# Mutating a minibinder against a Chryseobacterium DUF306 protein

The target was the DUF306 domain-containing protein from Chryseobacterium.

Target sequence: MKQKYFLFLFCSLITVSCMADKEDLIGRYSYHSNQLTDSLILKDDLYIHKIFNKDSLMYEGSGNWNLHANRITLMGFYNNENDPMEEPLSNEAAEKFLMRASCPVYKQGKEITIEINADEGIEYKKEAEKE

Starting binder: SIEAYRRDLQEQEEWALRALQGLSEYEREIKSSGDASSESARRDIAKVERNKRISRRELRWAERDLRELERAENGNDDDDDEEDYLRRRRRRH

Folding the sequences together gives this model.
């Protein structure tokens, strides 16, 4: 009647709940640089990427995303982190700068971050959910 | 799995090549425009050069990792070799 064997069953349940791991990432993320706000919204298998200068929307895009081995992959991502002091290009011009971004995801308790550029110290931090 | 990792590396390579092609096309469009010497054009070309650097790095990493993955498969499947390869993979990002 030792309970170590029930831990076996919990381990196999983790593999079945891979959608639950993606479910943990669903939400709003942001980082700020000067007056720019870079917002990333993760939904089931679609992300929405918005960049604001104060209240003005400067860029909006979307694409597919996946999670594998604690790395998120964002397809067709406009990586504005290389221009932190500049406004983003227009949507038309930004289409020339889309890339596949692959970023580590760190989860510590309820804190989730996406390390979009470790060399520059730029991270998306998950925002608190609604009230 | 190793096959999922290989597919991820191939996708990384394809996206990097596509990005480099698109950036080169955009650079040509800027340089052939009537305002190619403007401050806006110079800023956009600088952004192209930064993004080319990133895409070339992504391409080099994907090609190197694909070659090392192929070498590990051809050199017999030693668990130590695979572990060492995956350890190096974690350090790049």
């Amino acid at each position: 009647m030792k309970q170590k064997y029930f831990l076996f069953l919990f381990c196999s349940l983790i593999t079945v709940s891979c959608m639950a791991d993606k479910e943990d990432l669903i939400g709003r993320y942001s980082y700020h640089s000067n007056q720019l706000t870079d917002s990333l919204i993760l939904k089931d298998d679609l992300y929405i990427h918005k960049i604001f200068n104060k209240d003005s929307l400067m860029y909006e895009g979307s694409g597919n995303w996946n999670l594998h081995a604690n790395r998120i992959t964002l397809m067709g991502f406009y990586n504005n982190e290389n221009d932190p002091m500049e406004e983003p290009l227009s949507n038309e011009a930004a289409e020339k700068f889309l890339m596949r971004a692959s970023c580590p995801v760190y989860k510590q308790g309820k804190e989730i971050t996406i390390e979009i550029n470790a060399d520059e110290g730029i991270e998306y931090k998950k925002e608190a959910e609604k009230e | 799995s190793i096959e999922a990792y290989r597919r991820d590396l191939q996708e990384q390579e394809e996206w990097a090549l596509r990005a480099l092609q698109g950036l080169s096309e955009y650079e040509r469009e800027i340089k052939s425009s009537g305002d190619a010497s403007s401050e806006s054009a110079r800023r956009d070309i600088a952004k192209v050069e930064r993004n080319k650097r990133i895409s070339r790095r992504e391409l080099r990493w994907a090609e190197r990792d694909l070659r090392e993955l192929e070498r590990a498969e051809n050199g017999n499947d030693d668990d130590d070799d695979e572990e060492d390869y995956l350890r190096r993979r974690r350090r790049r990002h």

All structures and shifts in binding described here were computed, and none was checked by experiment.

## Helix 1 and the target's Lys96 to Arg100 stretch

Round 1 changed binder Trp15 to Glu in helix 1, where the indole had rested against target Met75, Gly76, Met99 and Arg100. The variant ranked better and became the best design so far. Glu15 touched only Arg100, but the binder shifted: its Gln12 gained a hydrogen bond to target Ser102, and its Arg50 another to the backbone of target Asn80. An acid plausibly suited the neighboring arginine, and losing the bulky ring may have let the binder resettle.

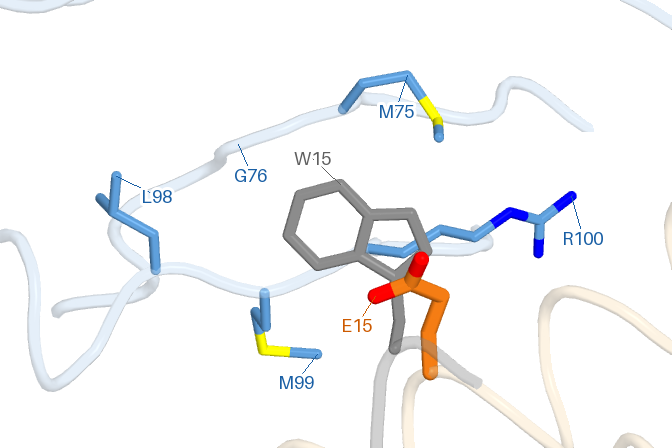
Binder Trp15 to Glu, with the old side chain gray, the new one orange, and target residues including Met75, Met99 and Arg100 blue. Dashes in these pictures mark polar contacts in a single prediction; a bond that most other predictions lack is treated as absent in the text.

Round 2 mutated binder Tyr26 to Trp, replacing a ring that lay against target Lys96 and Phe97. Predicted affinity fell sharply. Trp26 held only Phe97, and in the altered pose the binder lost its hydrogen bond to target Ser102, though it gained a salt bridge to target Arg100. The larger ring probably fitted this spot poorly.

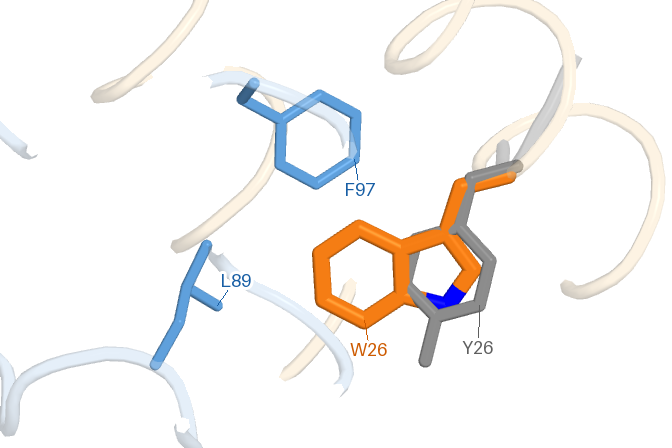
Binder Tyr26 to Trp near target Leu89 and Phe97, with the old binder overlaid on the new pose.

## Helix 2 and the target's Tyr78 to Asp83 loop

Round 3 combined binder Leu23 to Ile, Glu29 to Leu, Lys47 to Glu and Arg50 to Lys. Leu23 and Lys47 had touched target Phe97, and Glu29 had grazed target Lys96. Lys47 had also paired with target Asp83, while Arg50 met target Asn80 and Asp83.

The result was a poorer predicted binder. Ile23 and Leu29 made no lasting contact, Glu47 lay against target Leu89 and Phe97, and Lys50 hydrogen-bonded to the backbone of target Asn79. Reversing a charge near an acidic loop may have hurt, but so may the lost packing at position 23.

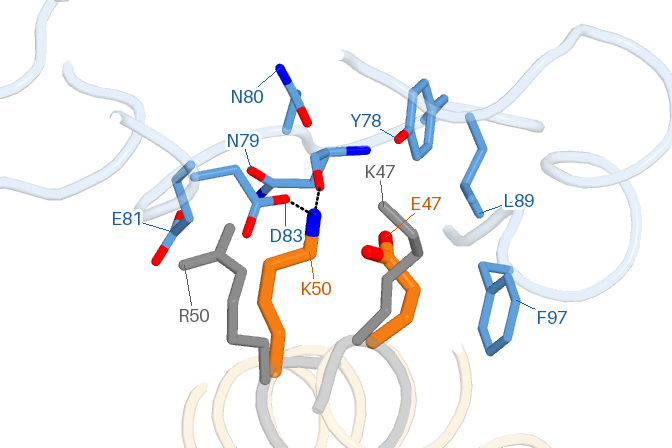
Binder Arg50 to Lys and Lys47 to Glu, with target Asn79, Asn80, Asp83, Leu89 and Phe97.

Round 4 took binder Arg57 to His. The arginine had formed a salt bridge with target Glu81 and leaned on target Asn117. This variant ranked far worse and could not be placed reliably on the target. Histidine, shorter and mostly neutral, presumably could not sustain the charge pair.

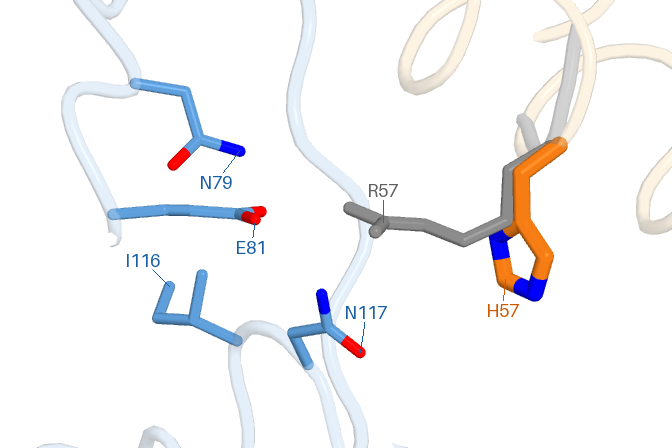
Binder Arg57 to His, overlaid on the earlier pose near target Glu81 and Asn117.

Round 5 changed binder Asn51 to Phe, at a position touching target Phe97. Predicted affinity increased, and the mutation joined Glu15 in the best design so far. Phe51 kept that contact and also reached target Tyr78 and Asn79. A phenyl ring likely packed against the target's aromatic side chains better than a small polar amide could.

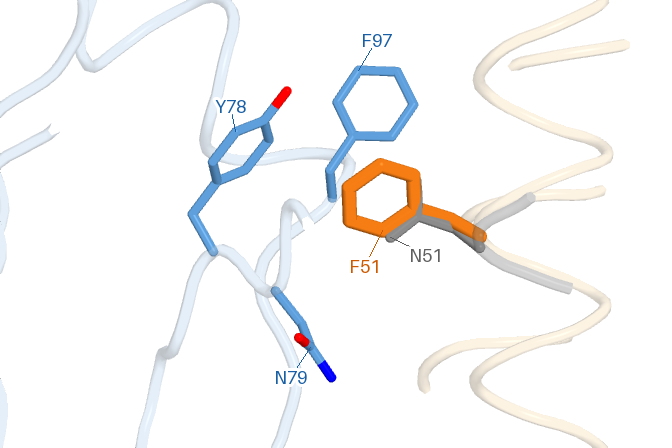
Binder Asn51 to Phe with target Tyr78, Asn79 and Phe97.

Round 6 brought binder Arg57 to Ser, Glu58 to Leu, Glu83 to Asn and His93 to Ser. Arg57 had paired with target Glu81 and Glu58 had rested on target Met99, while the others had no regular partner. The design ranked much worse. The pose moved, Ser57 lost touch with the target, and Leu58 only skimmed it. Losing the salt bridge was a likely cause given round 4, though the mutations were not separated.

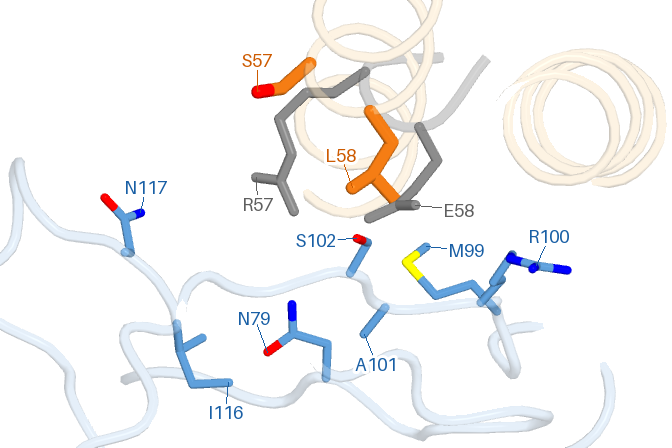
Binder Arg57 to Ser and Glu58 to Leu near target Met99, Arg100, Ser102 and Asn117.

Round 7 mutated binder Val48 to Ile, next to target Phe97. The ranking hardly moved, so valine stayed. Ile48 met the same ring in a shifted pose, suggesting that the extra carbon found nothing more to cover.

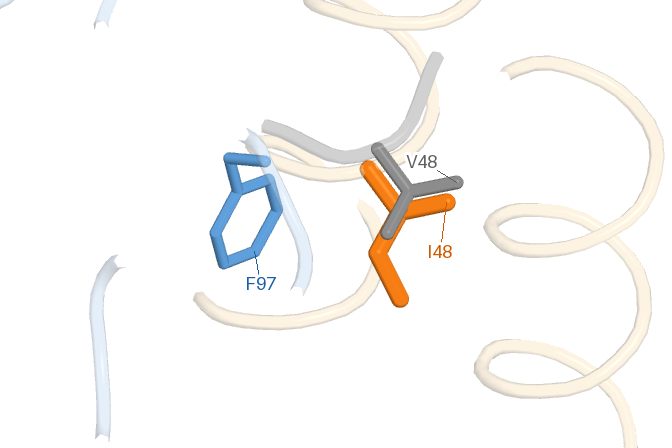
Binder Val48 to Ile beside target Phe97.

Round 8 joined binder Arg50 to Met, Phe51 to Thr, Arg57 to Phe and Arg91 to His. Arg50 and Arg57 had made salt bridges with target Asp83 and Glu81, Phe51 had sat against target Tyr78, Asn79 and Phe97, and Arg91 had brushed target Tyr106. The set was predicted to destabilize the complex severely, and no trustworthy binding arrangement emerged. Removing the charge pairs and the aromatic packing together probably left little to hold the loop.

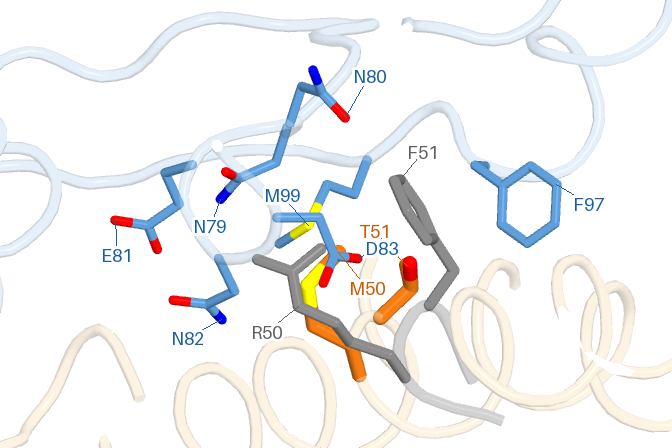
Binder Arg50 to Met and Phe51 to Thr with target Asn79, Asn80, Asp83 and Phe97.

## Helix 1 and the binder's outer positions

Round 9 changed binder Glu15 to Leu, opposite target Arg100. Predicted affinity decreased. Leu15 still lay against the arginine, although the pose shifted. With both Trp and Leu ranking below Glu, this site appeared to prefer a negative charge to hydrophobic surface, even without a steady salt bridge.

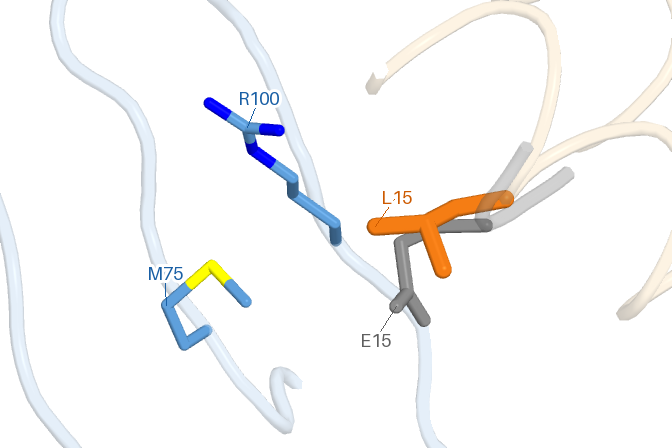
Binder Glu15 to Leu with target Met75 and Arg100.

Round 10 took binder His93 to Asn at the C terminus, which had no consistent target contact. The variant ranked about level and was not kept. Asn93 merely grazed target Asp119, presumably too lightly to matter.

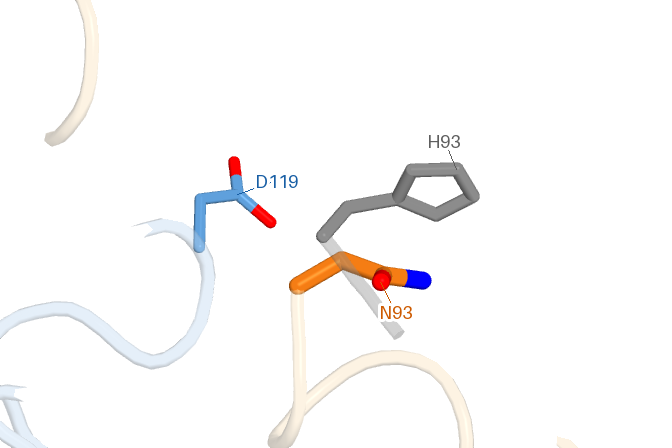
Binder His93 to Asn near target Asp119.

Round 11 combined binder Ala19 to Lys in helix 1 with Arg89 to Ile, Arg90 to Ala and His93 to Asn near the C terminus. None of the old residues had engaged the target, apart from Arg90 brushing target Pro104. This was a better predicted binder, and all four mutations entered the best design so far.

Lys19 hydrogen-bonded to the backbone of target Lys96 and Leu98 and lay along target Phe97 and Met99, while the other new residues made no stable contact. Binder Asp8 traded its salt bridge with target Arg100 for a hydrogen bond to target His68. Lysine can offer its amine to backbone carbonyls and its carbon chain to nonpolar groups, which could explain the gain, but it was never tested alone.

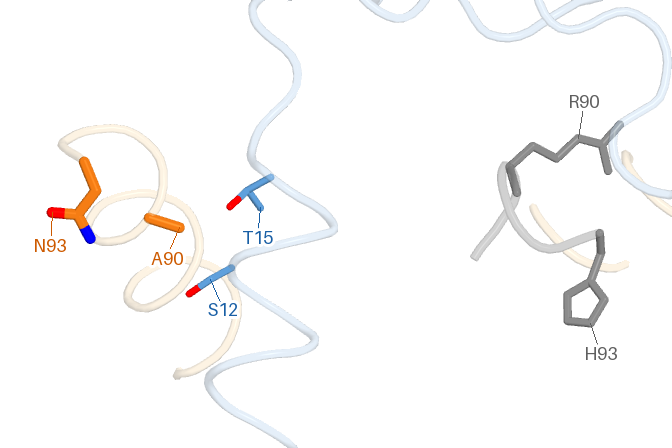
Binder Arg90 to Ala and His93 to Asn near target Ser12 and Thr15, with the old binder overlaid on the new pose.

Round 12 mutated binder Glu70 to Ser, on a part of helix 2 away from the target. Predicted affinity was essentially unchanged, and Glu70 remained. The serine was also out of reach, which probably explained the indifference.

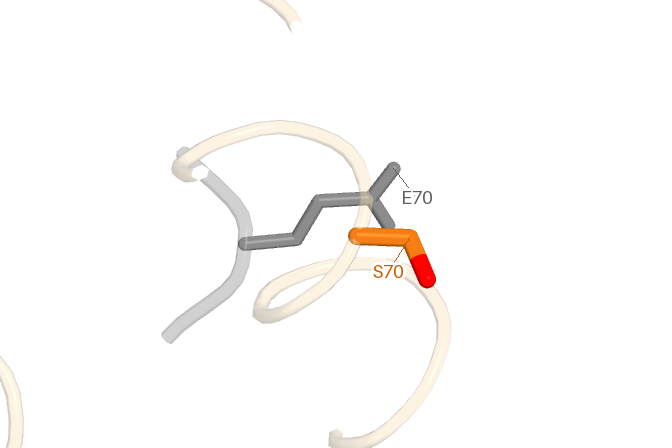
Binder Glu70 to Ser, with no target residue close enough to draw.

Round 13 changed binder Arg87 to Ala, a helix 3 position without a steady partner. It ranked much the same and was set aside. Ala87 only glanced off target Met19, so the position seemed to contribute little.

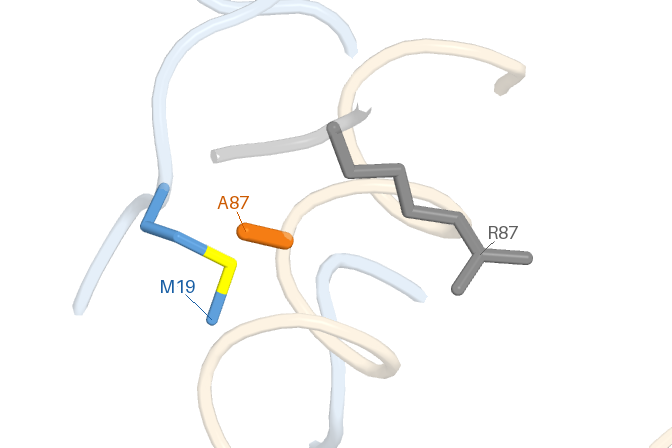
Binder Arg87 to Ala near target Met19, with the old binder overlaid on the new pose.

## Around target Phe97, Met99 and Ser102

Round 14 introduced binder Leu23 to Phe, Lys47 to Phe, Glu58 to Trp and Arg87 to Gln. Leu23 and Lys47 had touched target Phe97, Lys47 had hydrogen-bonded to target Tyr78, Glu58 had met target Met99, and Arg87 had been free.

The design ranked worse. Both new phenylalanines contacted target Phe97, Trp58 spread over target Asn79, Met99 and Ala101, and Gln87 reached target Met19. However, the hydrogen bonds to target Tyr78 and Ser102 disappeared. The added bulk perhaps disturbed the existing fit more than it contributed.

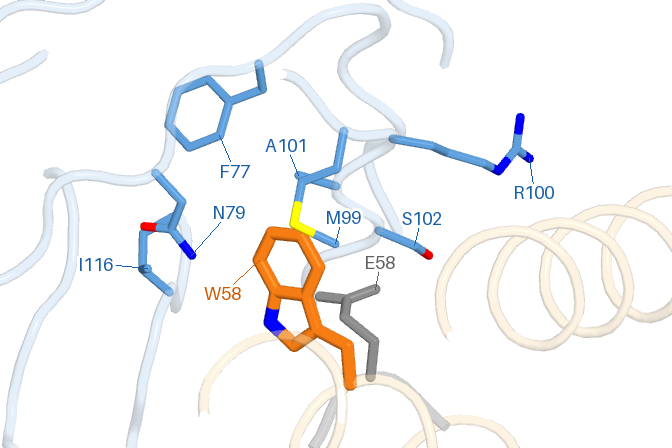
Binder Glu58 to Trp with target Asn79, Met99 and Ala101.

Round 15 combined binder Gln12 to Glu, Ile54 to Asn, Glu58 to Leu and Ala90 to Tyr. Gln12 had hydrogen-bonded to target Ser102, Ile54 and Glu58 had rested on target Met99, and Ala90 had no partner. Predicted affinity dropped steeply, and the pose was too uncertain to read. Putting a polar asparagine against methionine was one possible cause among several.

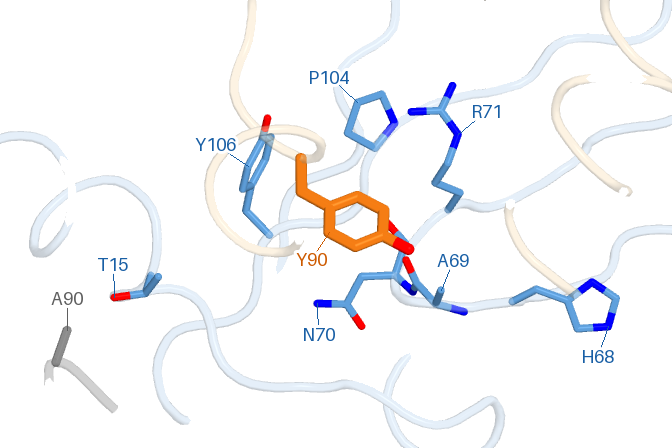
Binder Ala90 to Tyr, overlaid on the earlier pose near target Arg71, Pro104 and Tyr106.

Round 16 changed binder Gln12 to Leu, Glu15 to Ala, Leu23 to Val and Tyr26 to Leu. Between them, these helix 1 residues had touched target Ser102, Arg100, Phe97 and Lys96. The variant was a far poorer predicted binder, with no dependable model of the complex. Stripping polar groups while shrinking the packing residues probably weakened the whole helix face.

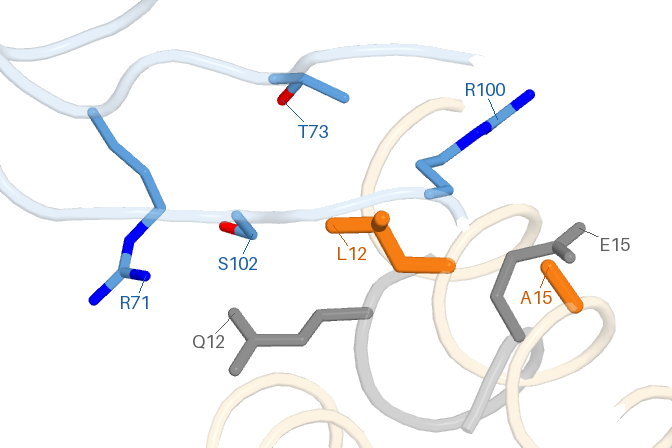
Binder Gln12 to Leu and Glu15 to Ala with target Arg71, Thr73, Arg100 and Ser102.

Round 17 brought binder Leu9 to Phe, Glu58 to Ile, Leu86 to Val and Ala90 to Val. Only Glu58 had held a regular contact, with target Met99. The ranking stayed about even, and the set was not adopted. In a shifted pose, Phe9 met target Arg71, Ile58 only skimmed target Met99, and binder Asp8 paired with target Arg71. The hydrogen bonds to target His68 and Ser102 were lost, so gains and losses may have cancelled.

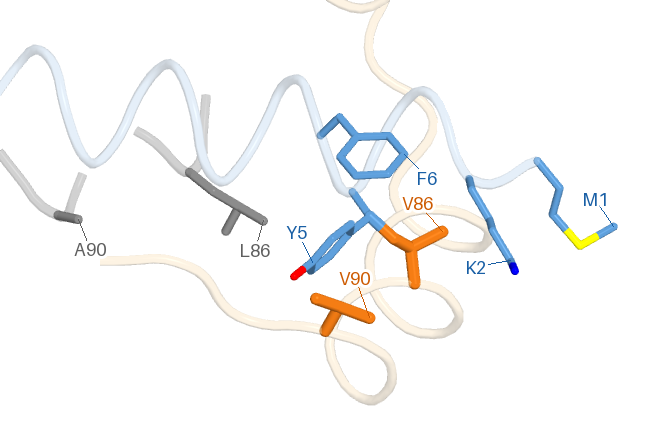
Binder Ala90 to Val and Leu86 to Val near target Tyr5 and Phe6, with the old binder overlaid on the new pose.

Round 18 took binder Ser55 to Ala, at the fringe of target Met99. The complex was predicted to be about as stable, and serine stayed. Alanine made the same faint contact, suggesting that the hydroxyl did little.

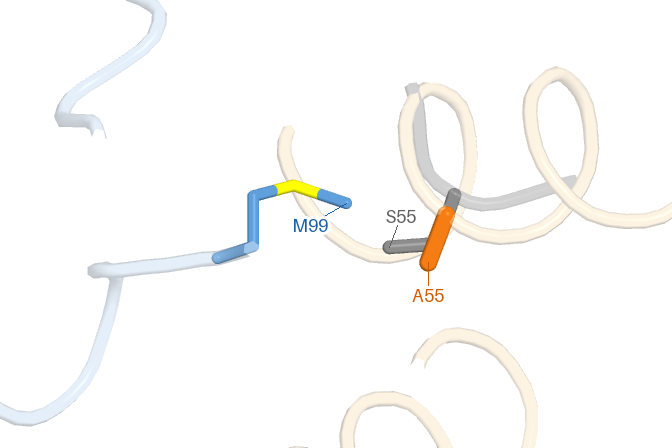
Binder Ser55 to Ala beside target Met99.

Round 19 mutated binder Lys47 to Arg, where lysine had hydrogen-bonded to target Tyr78 and leaned on target Phe97. The two designs ranked alike, so lysine was retained. Arg47 preserved both interactions and added packing against Tyr78, and either long, basic side chain apparently served.

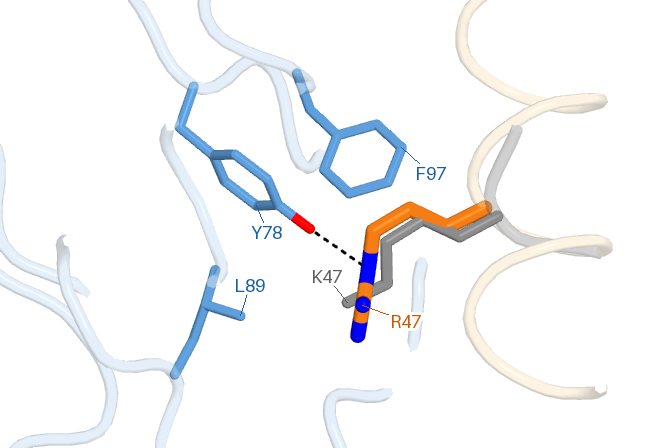
Binder Lys47 to Arg with target Tyr78, Leu89 and Phe97.

## The whole interface

The best design overall came from round 11 and ranked far better than the start, with a confidently predicted interface. It carried Trp15 to Glu, Ala19 to Lys, Asn51 to Phe, Arg89 to Ile, Arg90 to Ala and His93 to Asn.

Final binder: SIEAYRRDLQEQEEEALRKLQGLSEYEREIKSSGDASSESARRDIAKVERFKRISRRELRWAERDLRELERAENGNDDDDDEEDYLRRIARRN

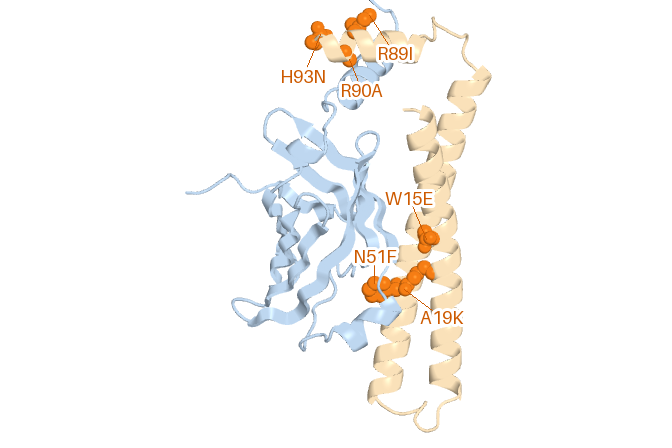
The final complex, with the target pale blue, the binder pale orange and side chains that differ from the start as orange spheres.

The predictions favored a binder that surrounded target Phe97 with well-fitted nonpolar surface, supplied by binder Leu23, Tyr26, Val or Ile at 48, and an aromatic ring at 51. They also favored long, basic side chains facing the target's acidic loop: binder Arg57 at target Glu81, Arg50 at target Asp83, and Lys or Arg at 47 beside target Tyr78. Of these basic residues, Arg57 had the clearest support.

On helix 1, the preferred design placed an acid at 15 next to target Arg100. Binder Lys19 along the target backbone, Gln12 at target Ser102 and helix 2's Ile54 on target Met99 also belonged to that interface, though they were only varied in groups.

The predictions argued against replacing binder Arg57, putting Trp at 26 or a large hydrophobic residue at 15, and removing or enlarging several interface side chains at once. Single mutations at outlying binder positions 70, 87 and 93 made little predicted difference.